A minibinder against a tetracyclin repressor-like C-terminal domain

The starting design is a helical, 77-residue minibinder that lies against a tetracyclin repressor-like C-terminal domain-containing protein from Actinomycetes. All structures and binding outcomes described here are computed rather than measured.

Target sequence: MAGAPRAVDGLRAFLMAPVGDPDGVAAQRGCLLANSTCELVTSDDEVRAEARRVYEETTALVAECVTRAQAEGDLPGHADPVETARALLAAQHGLMFTGRSGLGVEVLARTAQTLASQLLGEPADR

Starting binder sequence: MRELIIAVARIAADEDEPFPPSLRPKLKELASMSEEEREEYLSDSAPVLMLIAELQQAGITPISLRRLVRRRRRRRQ

Co-folded model of the target and the binder:
């Protein structure tokens, strides 16, 4: 287990990513690279289509990882991997949005941990 | 999404300035891999998601990555 990451660990890292930029400052400072963040996806049809493609591609990757986690025994096999991926993506985006609203890193971390527990179960013991 | 990460790693190999210093060694390592090594590394979705999480923690979200790659393609065209 220590040699290769378990699929659920990748899912948890993905969900928890916003806690590492808890007020969105790093995302804003990447303005040359990230000038087209969520708040810049507006009336430009090409930008909206691009964002949708990124969303769909990310969902597919996350669903692939969910399927792996189910096969590894870390997630219940009855859940639909695509619907689980959509829930994880929505939660992750919600954490980004609420972090930018100034809730503070401590509240954001607790919210992220609650979401991780509800969507992914408890981390492996130890 | 794997192609996007490869494109980003190649950008990082050519230009250091757009990427945070904490990510540069990891991105340069990825860019220095052979095509076979990169394909093997990126074949597992869990490490790919962990890399996406690290990029996002540094302020580089998936939509930001795609727009960077798109701008580079337009500049070269």
């Amino acid at each position: 287990m220590a040699g290769a990451p378990r699929a659920v660990d990748g899912l948890r890292a993905f969900l928890m990513a916003p806690v590492g930029d808890p007020d969105g400052v790093a995302a804003q400072r990447g303005c040359l690279l990230a000038n087209s963040t969520c708040e810049l996806v507006t009336s430009d049809d090409e930008v909206r289509a691009e964002a949708r493609r990124v969303y769909e591609e990310t969902t597919a990757l996350v669903a692939e990882c969910v399927t792996r986690a189910q096969a590894e025994g870390d997630l219940p096999g009855h859940a639909d991997p695509v619907e689980t991926a959509r829930a994880l993506l929505a939660a992750q985006h919600g954490l980004m949005f609420t972090g930018r609203s100034g809730l503070g890193v401590e509240v954001l971390a607790r919210t992220a941990q609650t979401l991780a527990s509800q969507l992914l179960g408890e981390p492996a013991d130890r | 999404m794997r192609e996007l990460i490869i494109a980003v790693a190649r950008i990082a190999a050519d230009e250091d300035e757009p990427f945070p210093p904490s990510l540069r060694p990891k991105l340069k390592e990825l860019a220095s891999m052979s095509e076979e090594e990169r394909e093997e590394y990126l074949s597992d979705s869990a490490p790919v998601l962990m890399l996406i999480a690290e990029l996002q923690q540094a302020g580089i979200t998936p939509i930001s990555l795609r727009r960077l790659v798109r701008r580079r393609r337009r500049r070269r065209q």

The binder's fourth helix covers a largely nonpolar patch, with Leu49 nestled among the target's Gly10, Leu11, Phe14, Leu61, Val62 and Cys65. Nearby, binder Met50, Ile52 and Ala53 add further packing. On the fifth helix, Arg66, Arg67 and Arg70 face target glutamates, while binder Arg2 and Asp44 form salt bridges with target Glu64 and Arg68, respectively. Each mutant is compared with the template, the best design so far.

Introduced into the binder, p.Arg2Trp, p.Ile52Val and p.Ser64Gly compromise predicted affinity. The mutant cannot be placed reliably, so only the old contacts guide us. Tryptophan cannot make a salt bridge to target Glu64, valine offers less surface to target Phe14, and glycine may loosen the fifth helix. Any of these could contribute.

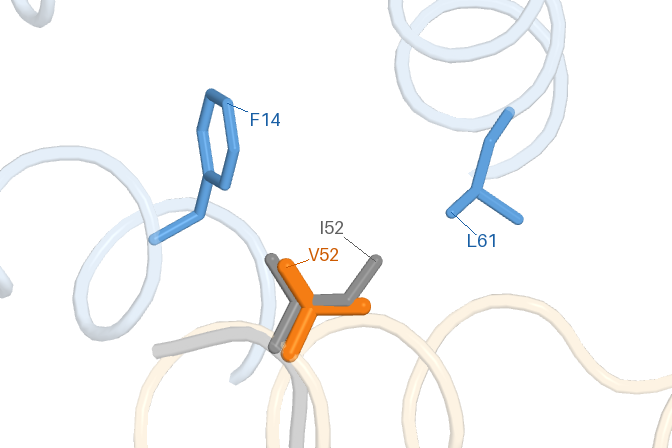
Binder p.Ile52Val beside target Phe14 and Leu61, with the old side chain gray, the new one orange and target residues blue. Throughout, dashed lines are the polar contacts of just the one model drawn; a bond that most other predictions lack is treated as absent in the text.

The p.Met50Ala change seems to hurt predicted binding. Methionine spreads over the target's Pro5, Asp9 and Gly10, and with alanine no dependable binding arrangement emerges. Because this mutation stands alone, we can infer that the longer side chain matters, probably by covering surface that a methyl group cannot reach.

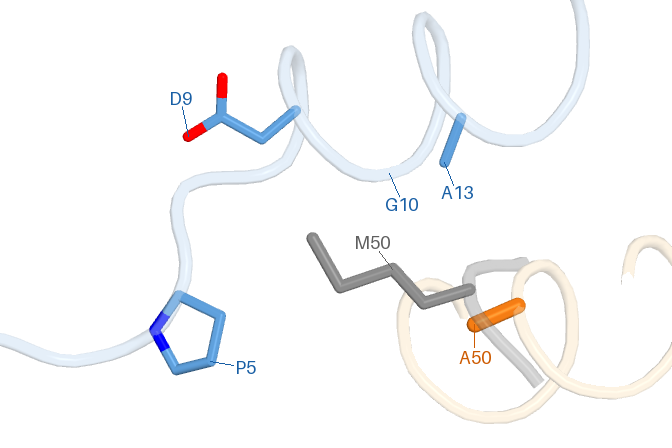
Binder p.Met50Ala with target Pro5, Asp9, Gly10 and Ala13.

Put simply, p.Asp44Asn, p.Leu49Tyr and p.Arg71Tyr together are predicted to make the binder stick far less tightly. Its position becomes uncertain. Asparagine removes the charge facing target Arg68, while Arg71 has no regular contact to lose. The main suspect is tyrosine 49, which brings a bulky ring and a hydroxyl to a nonpolar pocket that leucine already occupies.

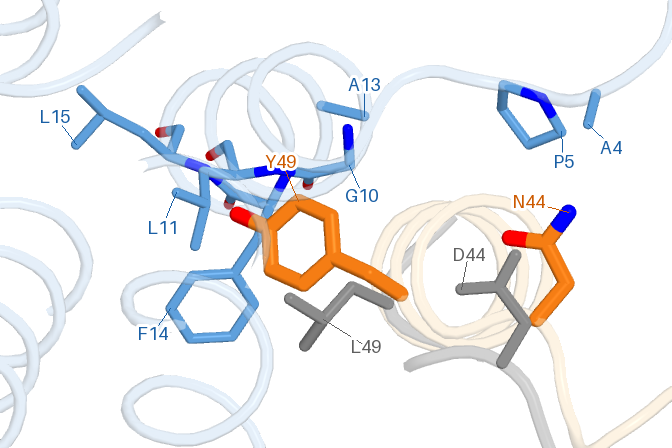
Binder p.Leu49Tyr and p.Asp44Asn, overlaid on the template's pose, near target Pro5, Gly10, Leu11 and Phe14.

The effect of p.Ala46Gly, p.Leu49Phe and p.Pro62Ile is that predicted binding gets much weaker. Again the model finds no convincing fit. Binder Ala46 and Pro62 only graze the target, whereas Leu49 is surrounded by it. Phenylalanine is nonpolar too, so if position 49 is responsible, the difficulty is probably size or shape.

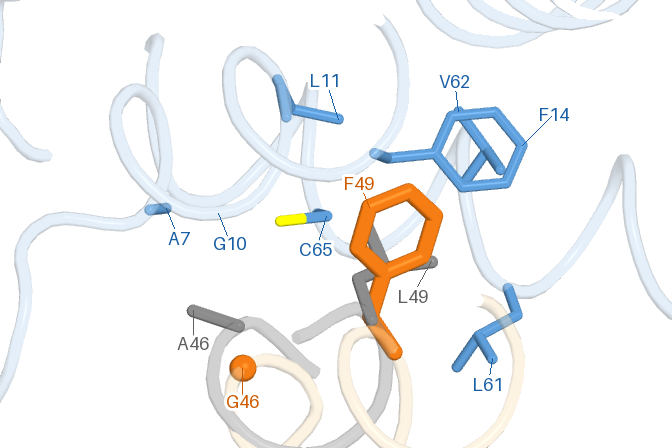
Binder p.Leu49Phe and p.Ala46Gly with target Gly10, Leu11, Phe14, Leu61, Val62 and Cys65.

Carrying p.Arg2Phe, p.Phe19Tyr and p.Leu49Gln, the binder is expected to bind far less readily. No trustworthy complex results. Binder Phe19 has no lasting target contact, but phenylalanine 2 gives up the pairing with target Glu64. Glutamine 49 is near leucine in size, yet burying its amide among nonpolar residues would presumably be costly.

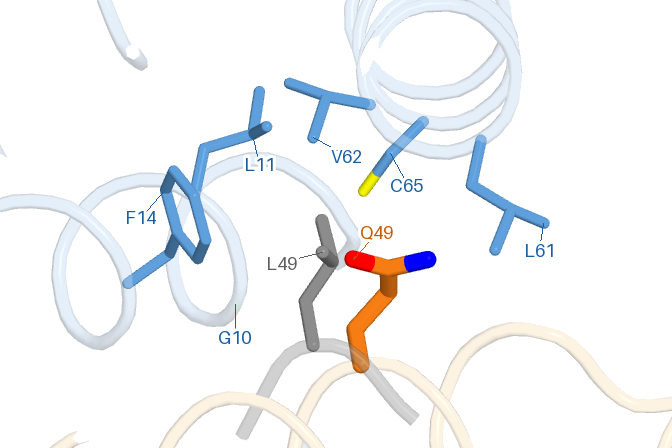
Binder p.Leu49Gln among target Gly10, Leu11, Phe14, Leu61, Val62 and Cys65.

With p.Arg66Gln introduced, predicted affinity is roughly conserved. The arginine rests against target Glu50 and Val54 and pairs with Glu57, but also sits near the like-charged Arg53. Glutamine keeps only the Val54 contact. Elsewhere, binder Met1 leaves target Leu61, and binder Arg70 loses its bridge to Glu46. Relief from repulsion may offset the lost attraction, and the template stays unchanged.

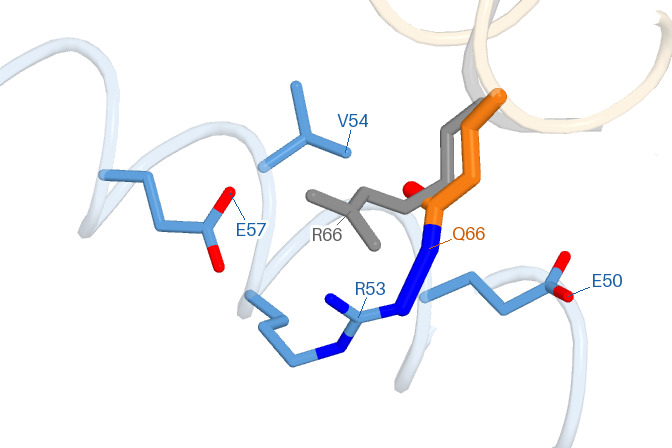
Binder p.Arg66Gln with target Glu50, Arg53, Val54 and Glu57.

Combining p.Leu49Phe, p.Ile52Arg and p.Arg71Leu seems to hurt predicted binding badly. The binder has no well-defined placement. A ring again replaces Leu49, and a charged arginine replaces the isoleucine lying against target Phe14. Either could disrupt the nonpolar center of the interface, and their effects cannot be separated here.

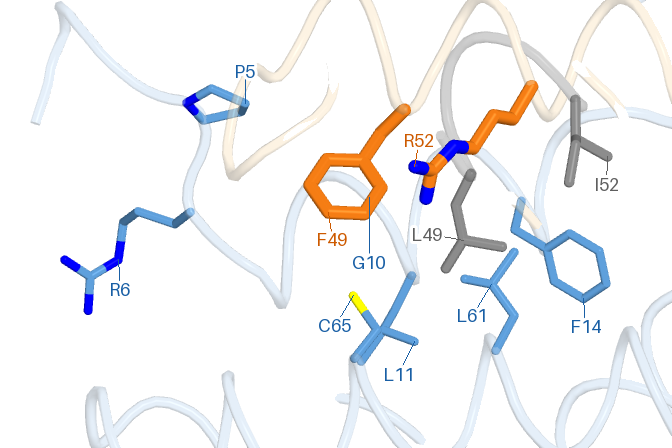
Binder p.Leu49Phe and p.Ile52Arg, overlaid on the template's pose, near target Gly10, Leu11, Phe14 and Leu61.

In short, p.Pro18Asp, p.Ala53Asp and p.Ala58Gln make the modelled binder stick much less tightly. Where it sits is unresolved. Binder Pro18 and Ala58 merely brush the target, but Ala53 lies directly against target Ala13. An aspartate there plausibly lacks both room and a partner for its charge.

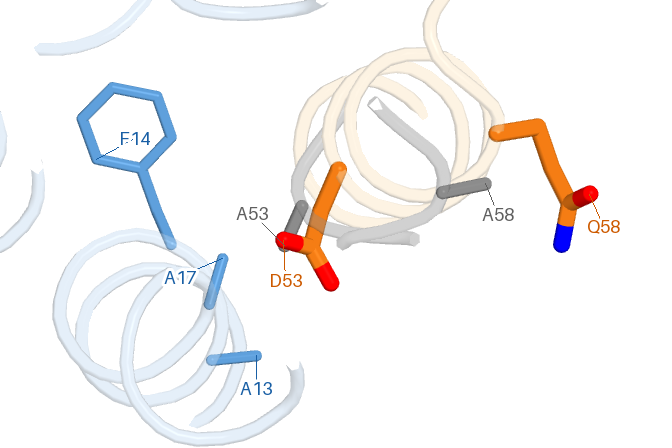
Binder p.Ala53Asp and p.Ala58Gln, with target Ala13, Phe14 and Ala17.

The expected effect of p.Leu4Asp is stronger binding. Leucine has no consistent target contact, and aspartate comes near target Glu57, a like charge that should be unfavorable. Elsewhere, binder Leu68 gains contact with target Ala34 and binder Arg66 is no longer close to Arg53, although the Met1 contact with Leu61 and the Arg70 bridge to Glu46 disappear. A small repositioning may be involved, but the contacts do not clearly explain the gain. This mutant becomes the template.

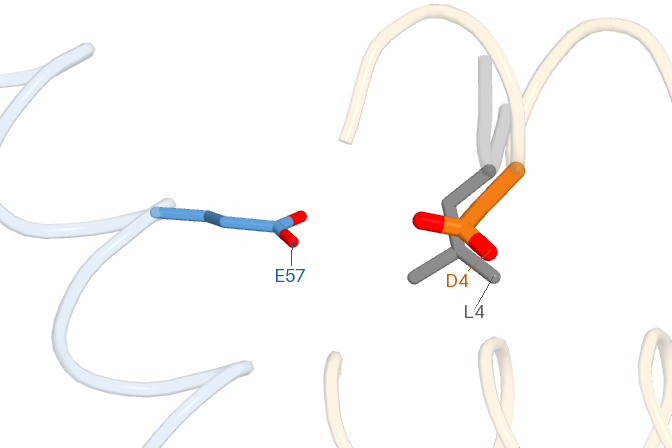
Binder p.Leu4Asp near target Glu57.

Given p.Pro47Lys, p.Gln57Ala and p.Ile63Leu, the binder is predicted to bind more readily. Lysine 47 keeps proline's contact with target Pro5, which binder Ala46 now also meets. Alanine 57 retains target Gly20 but releases Ala17, and leucine 63 retains Ala51 but releases Val54. The gain may reflect an easier fit or better helices, since alanine and leucine both favor helix formation. No single mutation can be credited, and all three enter the template.

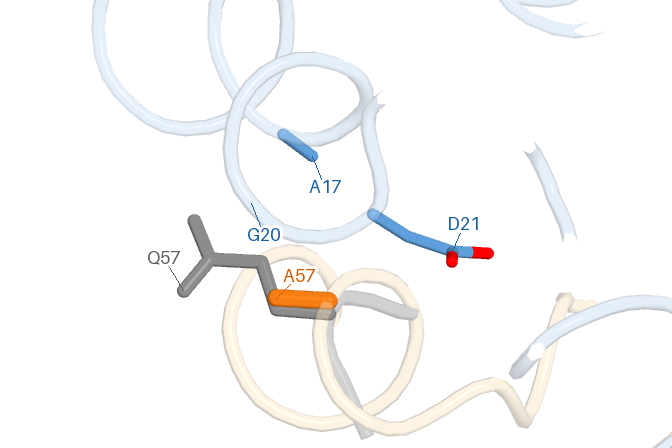
Binder p.Gln57Ala with target Ala17, Gly20 and Asp21.

Introduced together, p.Asp44Phe, p.Ser45His and p.Thr61Lys severely compromise predicted affinity. The model cannot settle on a complex. In the template, Asp44 pairs with target Arg68, Ser45 tucks against Glu64 and Cys65, and Thr61 skims Ala27 and Met96. All three replacements are larger, so crowding is a reasonable guess.

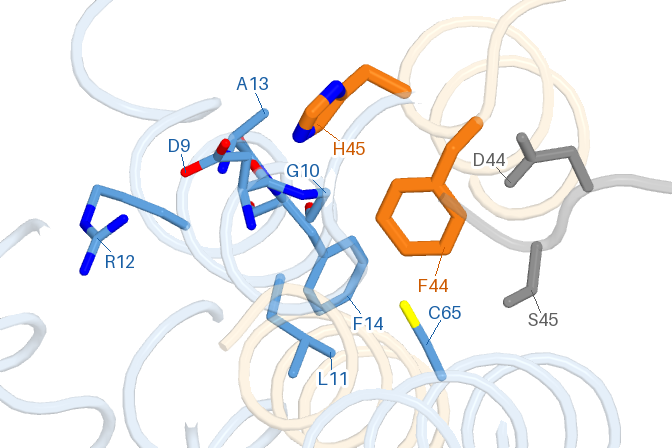
Binder p.Ser45His and p.Asp44Phe, overlaid on the template's pose, near target Gly10, Leu11, Phe14 and Cys65.

The p.Arg2Ser change appears to hurt modelled binding. Arginine reaches target Glu64, whereas the short, neutral serine makes no persistent contact. This isolated mutation suggests that the salt bridge is useful, in agreement with the poorer predictions for the mutants carrying tryptophan or phenylalanine here.

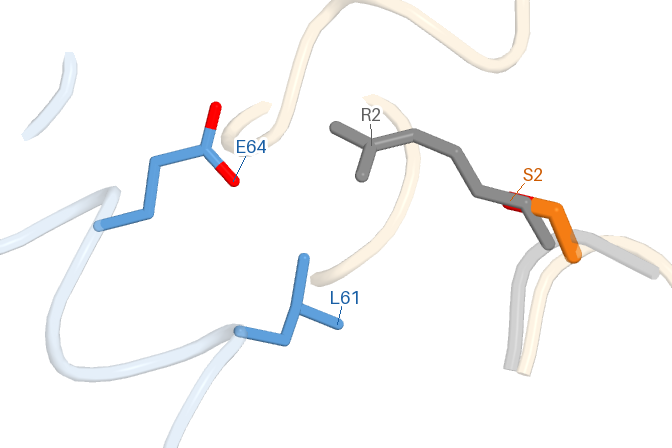
Binder p.Arg2Ser with target Leu61 and Glu64.

Put simply, p.Val8Ala, p.Ala46Gly and p.Ala58His are predicted to make the binder stick more tightly. Position 8 stays clear of the target, and histidine 58, like alanine, only grazes Ala26. Glycine 46 trades contact with target Pro5 for light touches on Gly10, Cys65 and Arg68, and binder Met50 also leaves Pro5. These contacts offer no clear explanation. All three mutations join the template. Since glycine 46 is acceptable here, suspicion in the earlier mutant containing it shifts toward p.Leu49Phe or p.Pro62Ile.

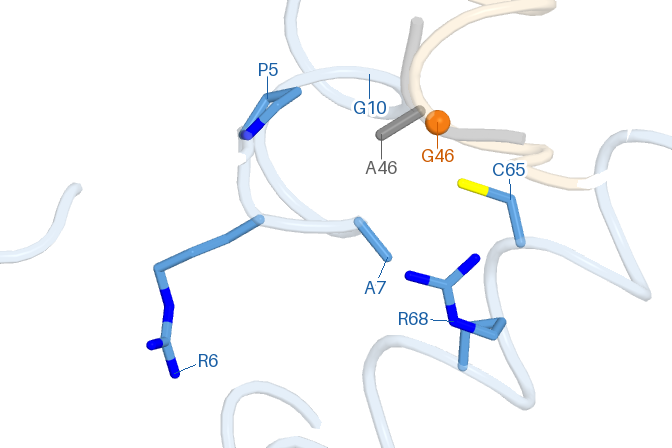
Binder p.Ala46Gly with target Pro5, Gly10, Cys65 and Arg68.

The result of p.Leu49Phe, p.Arg67Lys and p.Arg70Gly is that computed binding gets far weaker. No reliable arrangement is found. Both binder arginines pair with target Glu50 in the template; lysine keeps the charge with less reach, and glycine removes the side chain altogether. Phenylalanine 49 again accompanies a large loss, though never as a lone mutation.

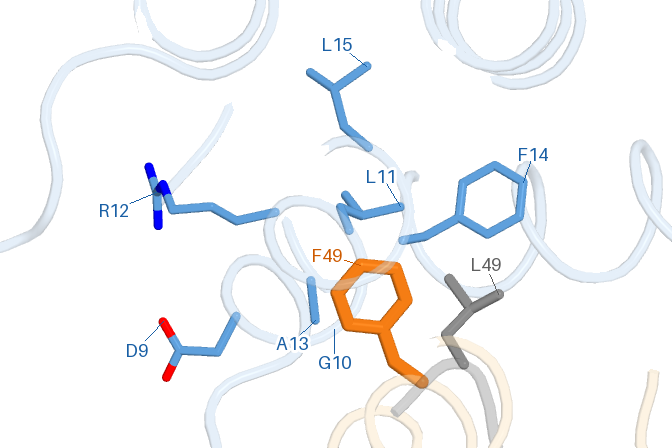
Binder p.Leu49Phe, overlaid on the template's pose, near target Gly10, Leu11, Ala13 and Phe14.

Bearing p.Asp4Leu, p.Ser64Thr and p.Arg71Thr, the binder is expected to bind less readily. Threonine 64 rests on target Gly30, which serine only brushes, and the faint contact at position 71 shifts from Leu33 to Ala34. Leucine 4 makes no regular contact. Binder Met1 regains target Leu61 but loses a backbone hydrogen bond to Glu57, and binder Arg66 again approaches Arg53. This partly reverses the changes seen with p.Leu4Asp, suggesting that aspartate helps indirectly, although the threonines may also matter.

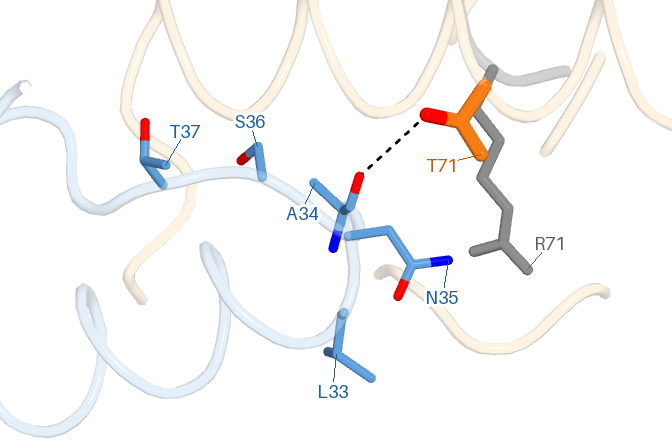
Binder p.Arg71Thr with target Leu33, Ala34 and Asn35.

Introduced into the binder, p.Ser45Pro leaves predicted affinity about the same. Proline keeps serine's contacts with target Glu64 and Cys65 and adds Arg68. It is compact and often tolerated at the start of a helix, which may be why it fits. The added contact brings no evident benefit, so the template keeps serine.

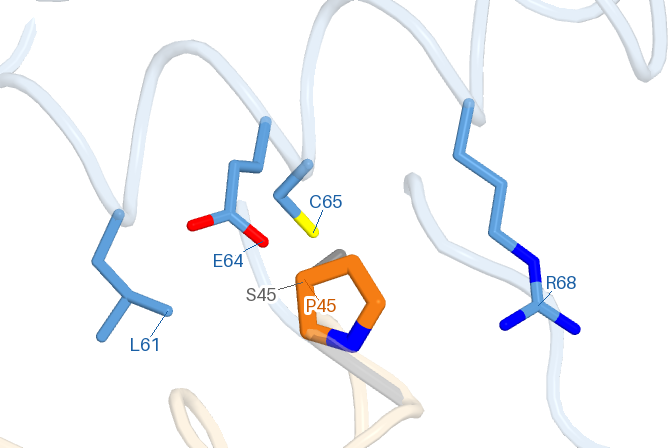
Binder p.Ser45Pro with target Leu61, Glu64, Cys65 and Arg68.

The set p.Asp44Glu, p.Gln56Ile and p.Arg71Gln seems to do little to predicted binding. Glutamate 44 loses the bridge to target Arg68. Isoleucine 56 keeps Ala17 and exchanges a hydrogen bond to Gln92 for nonpolar contact with Phe14 and Met96. Glutamine 71 hydrogen-bonds to the backbone of target Leu33 and Ala34, where arginine only skims Leu33. Gains and losses may cancel, but the Asp44 bridge is apparently dispensable in this setting. The template is retained.

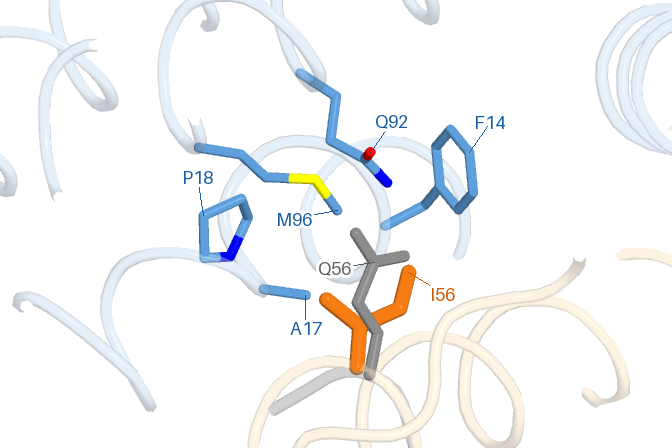
Binder p.Gln56Ile with target Phe14, Ala17, Gln92 and Met96.

In plain terms, p.Asp44Leu, p.Ala53Met and p.Arg67Tyr make the modelled binder stick far less tightly. Its placement is uncertain. Leucine and tyrosine remove the charges that pair with target Arg68 and Glu50, respectively, and methionine puts a long side chain where alanine meets target Ala13. Together with the aspartate 53 mutant, this hints at little spare room there.

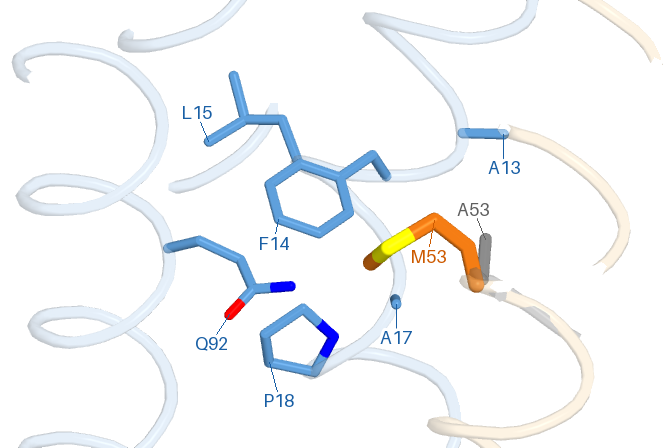
Binder p.Ala53Met, overlaid on the template's pose, near target Ala13, Phe14 and Ala17.

The effect of p.Leu63Ile, p.Arg66Lys and p.Arg71Lys is that predicted binding becomes much weaker. Isoleucine 63 touches target Glu50, Ala51 and Val54, as leucine does in the current template. Lysine 66 keeps Val54 and the bridge to Glu57 but leaves Glu50, and lysine 71 loses a faint contact with Leu33. Elsewhere, binder Ile52 parts from target Phe14. That may signal a disturbed central helix, but these modest differences do not fully explain so large a drop.

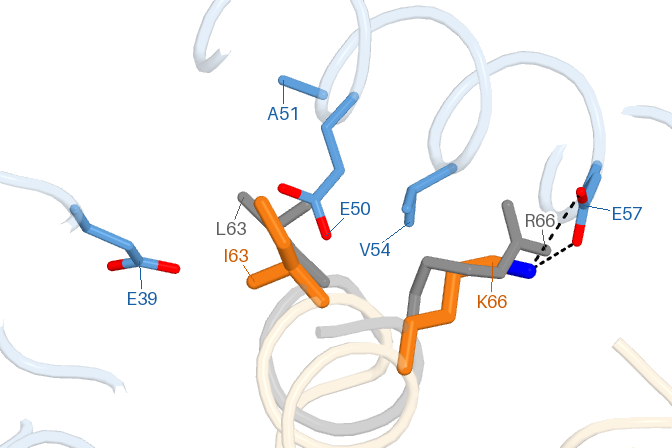
Binder p.Leu63Ile and p.Arg66Lys with target Glu50, Ala51, Val54 and Glu57.

The best design overall therefore carries p.Leu4Asp, p.Val8Ala, p.Ala46Gly, p.Pro47Lys, p.Gln57Ala, p.Ala58His and p.Ile63Leu. It is predicted to bind far better than the starting design, with a confidently modelled interface.

Final binder sequence: MREDIIAAARIAADEDEPFPPSLRPKLKELASMSEEEREEYLSDSGKVLMLIAELQAHGITPLSLRRLVRRRRRRRQ

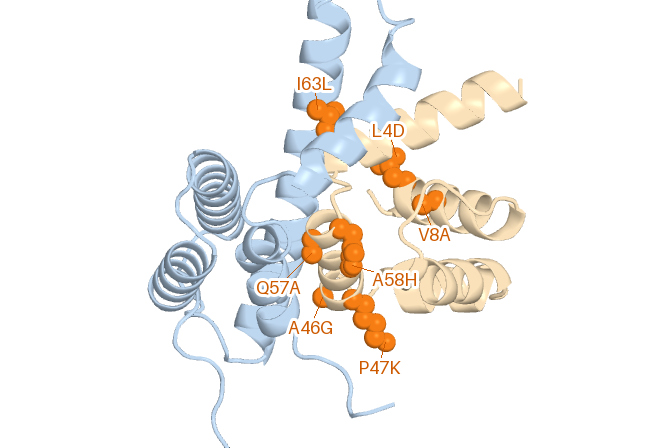
The final complex, with the target pale blue, the binder pale orange and side chains that differ from the start as orange spheres.

Against this target, the predictions favor a closely fitted nonpolar helix flanked by charge pairs. Binder position 49 suits leucine in the pocket lined by target Leu11, Phe14, Leu61 and Val62. Position 50 suits a long side chain such as methionine over target Asp9 and Gly10, position 52 isoleucine against Phe14, and position 53 a small alanine against Ala13. Leucine 63 covers target Ala51 and Val54, and position 56 appears to accept either polar or nonpolar contact.

Around this center, the predictions favor binder Arg2 opposite target Glu64, arginines at 67 and 70 opposite Glu50, a compact residue at 45, and aspartate at 4 for reasons that remain unclear. They argue against shortening Met50 or removing the charge at 2. They also discourage aromatic or polar residues at 49, bulk or charge at 53, and large nonpolar residues at 44, although that evidence comes only from combined mutations.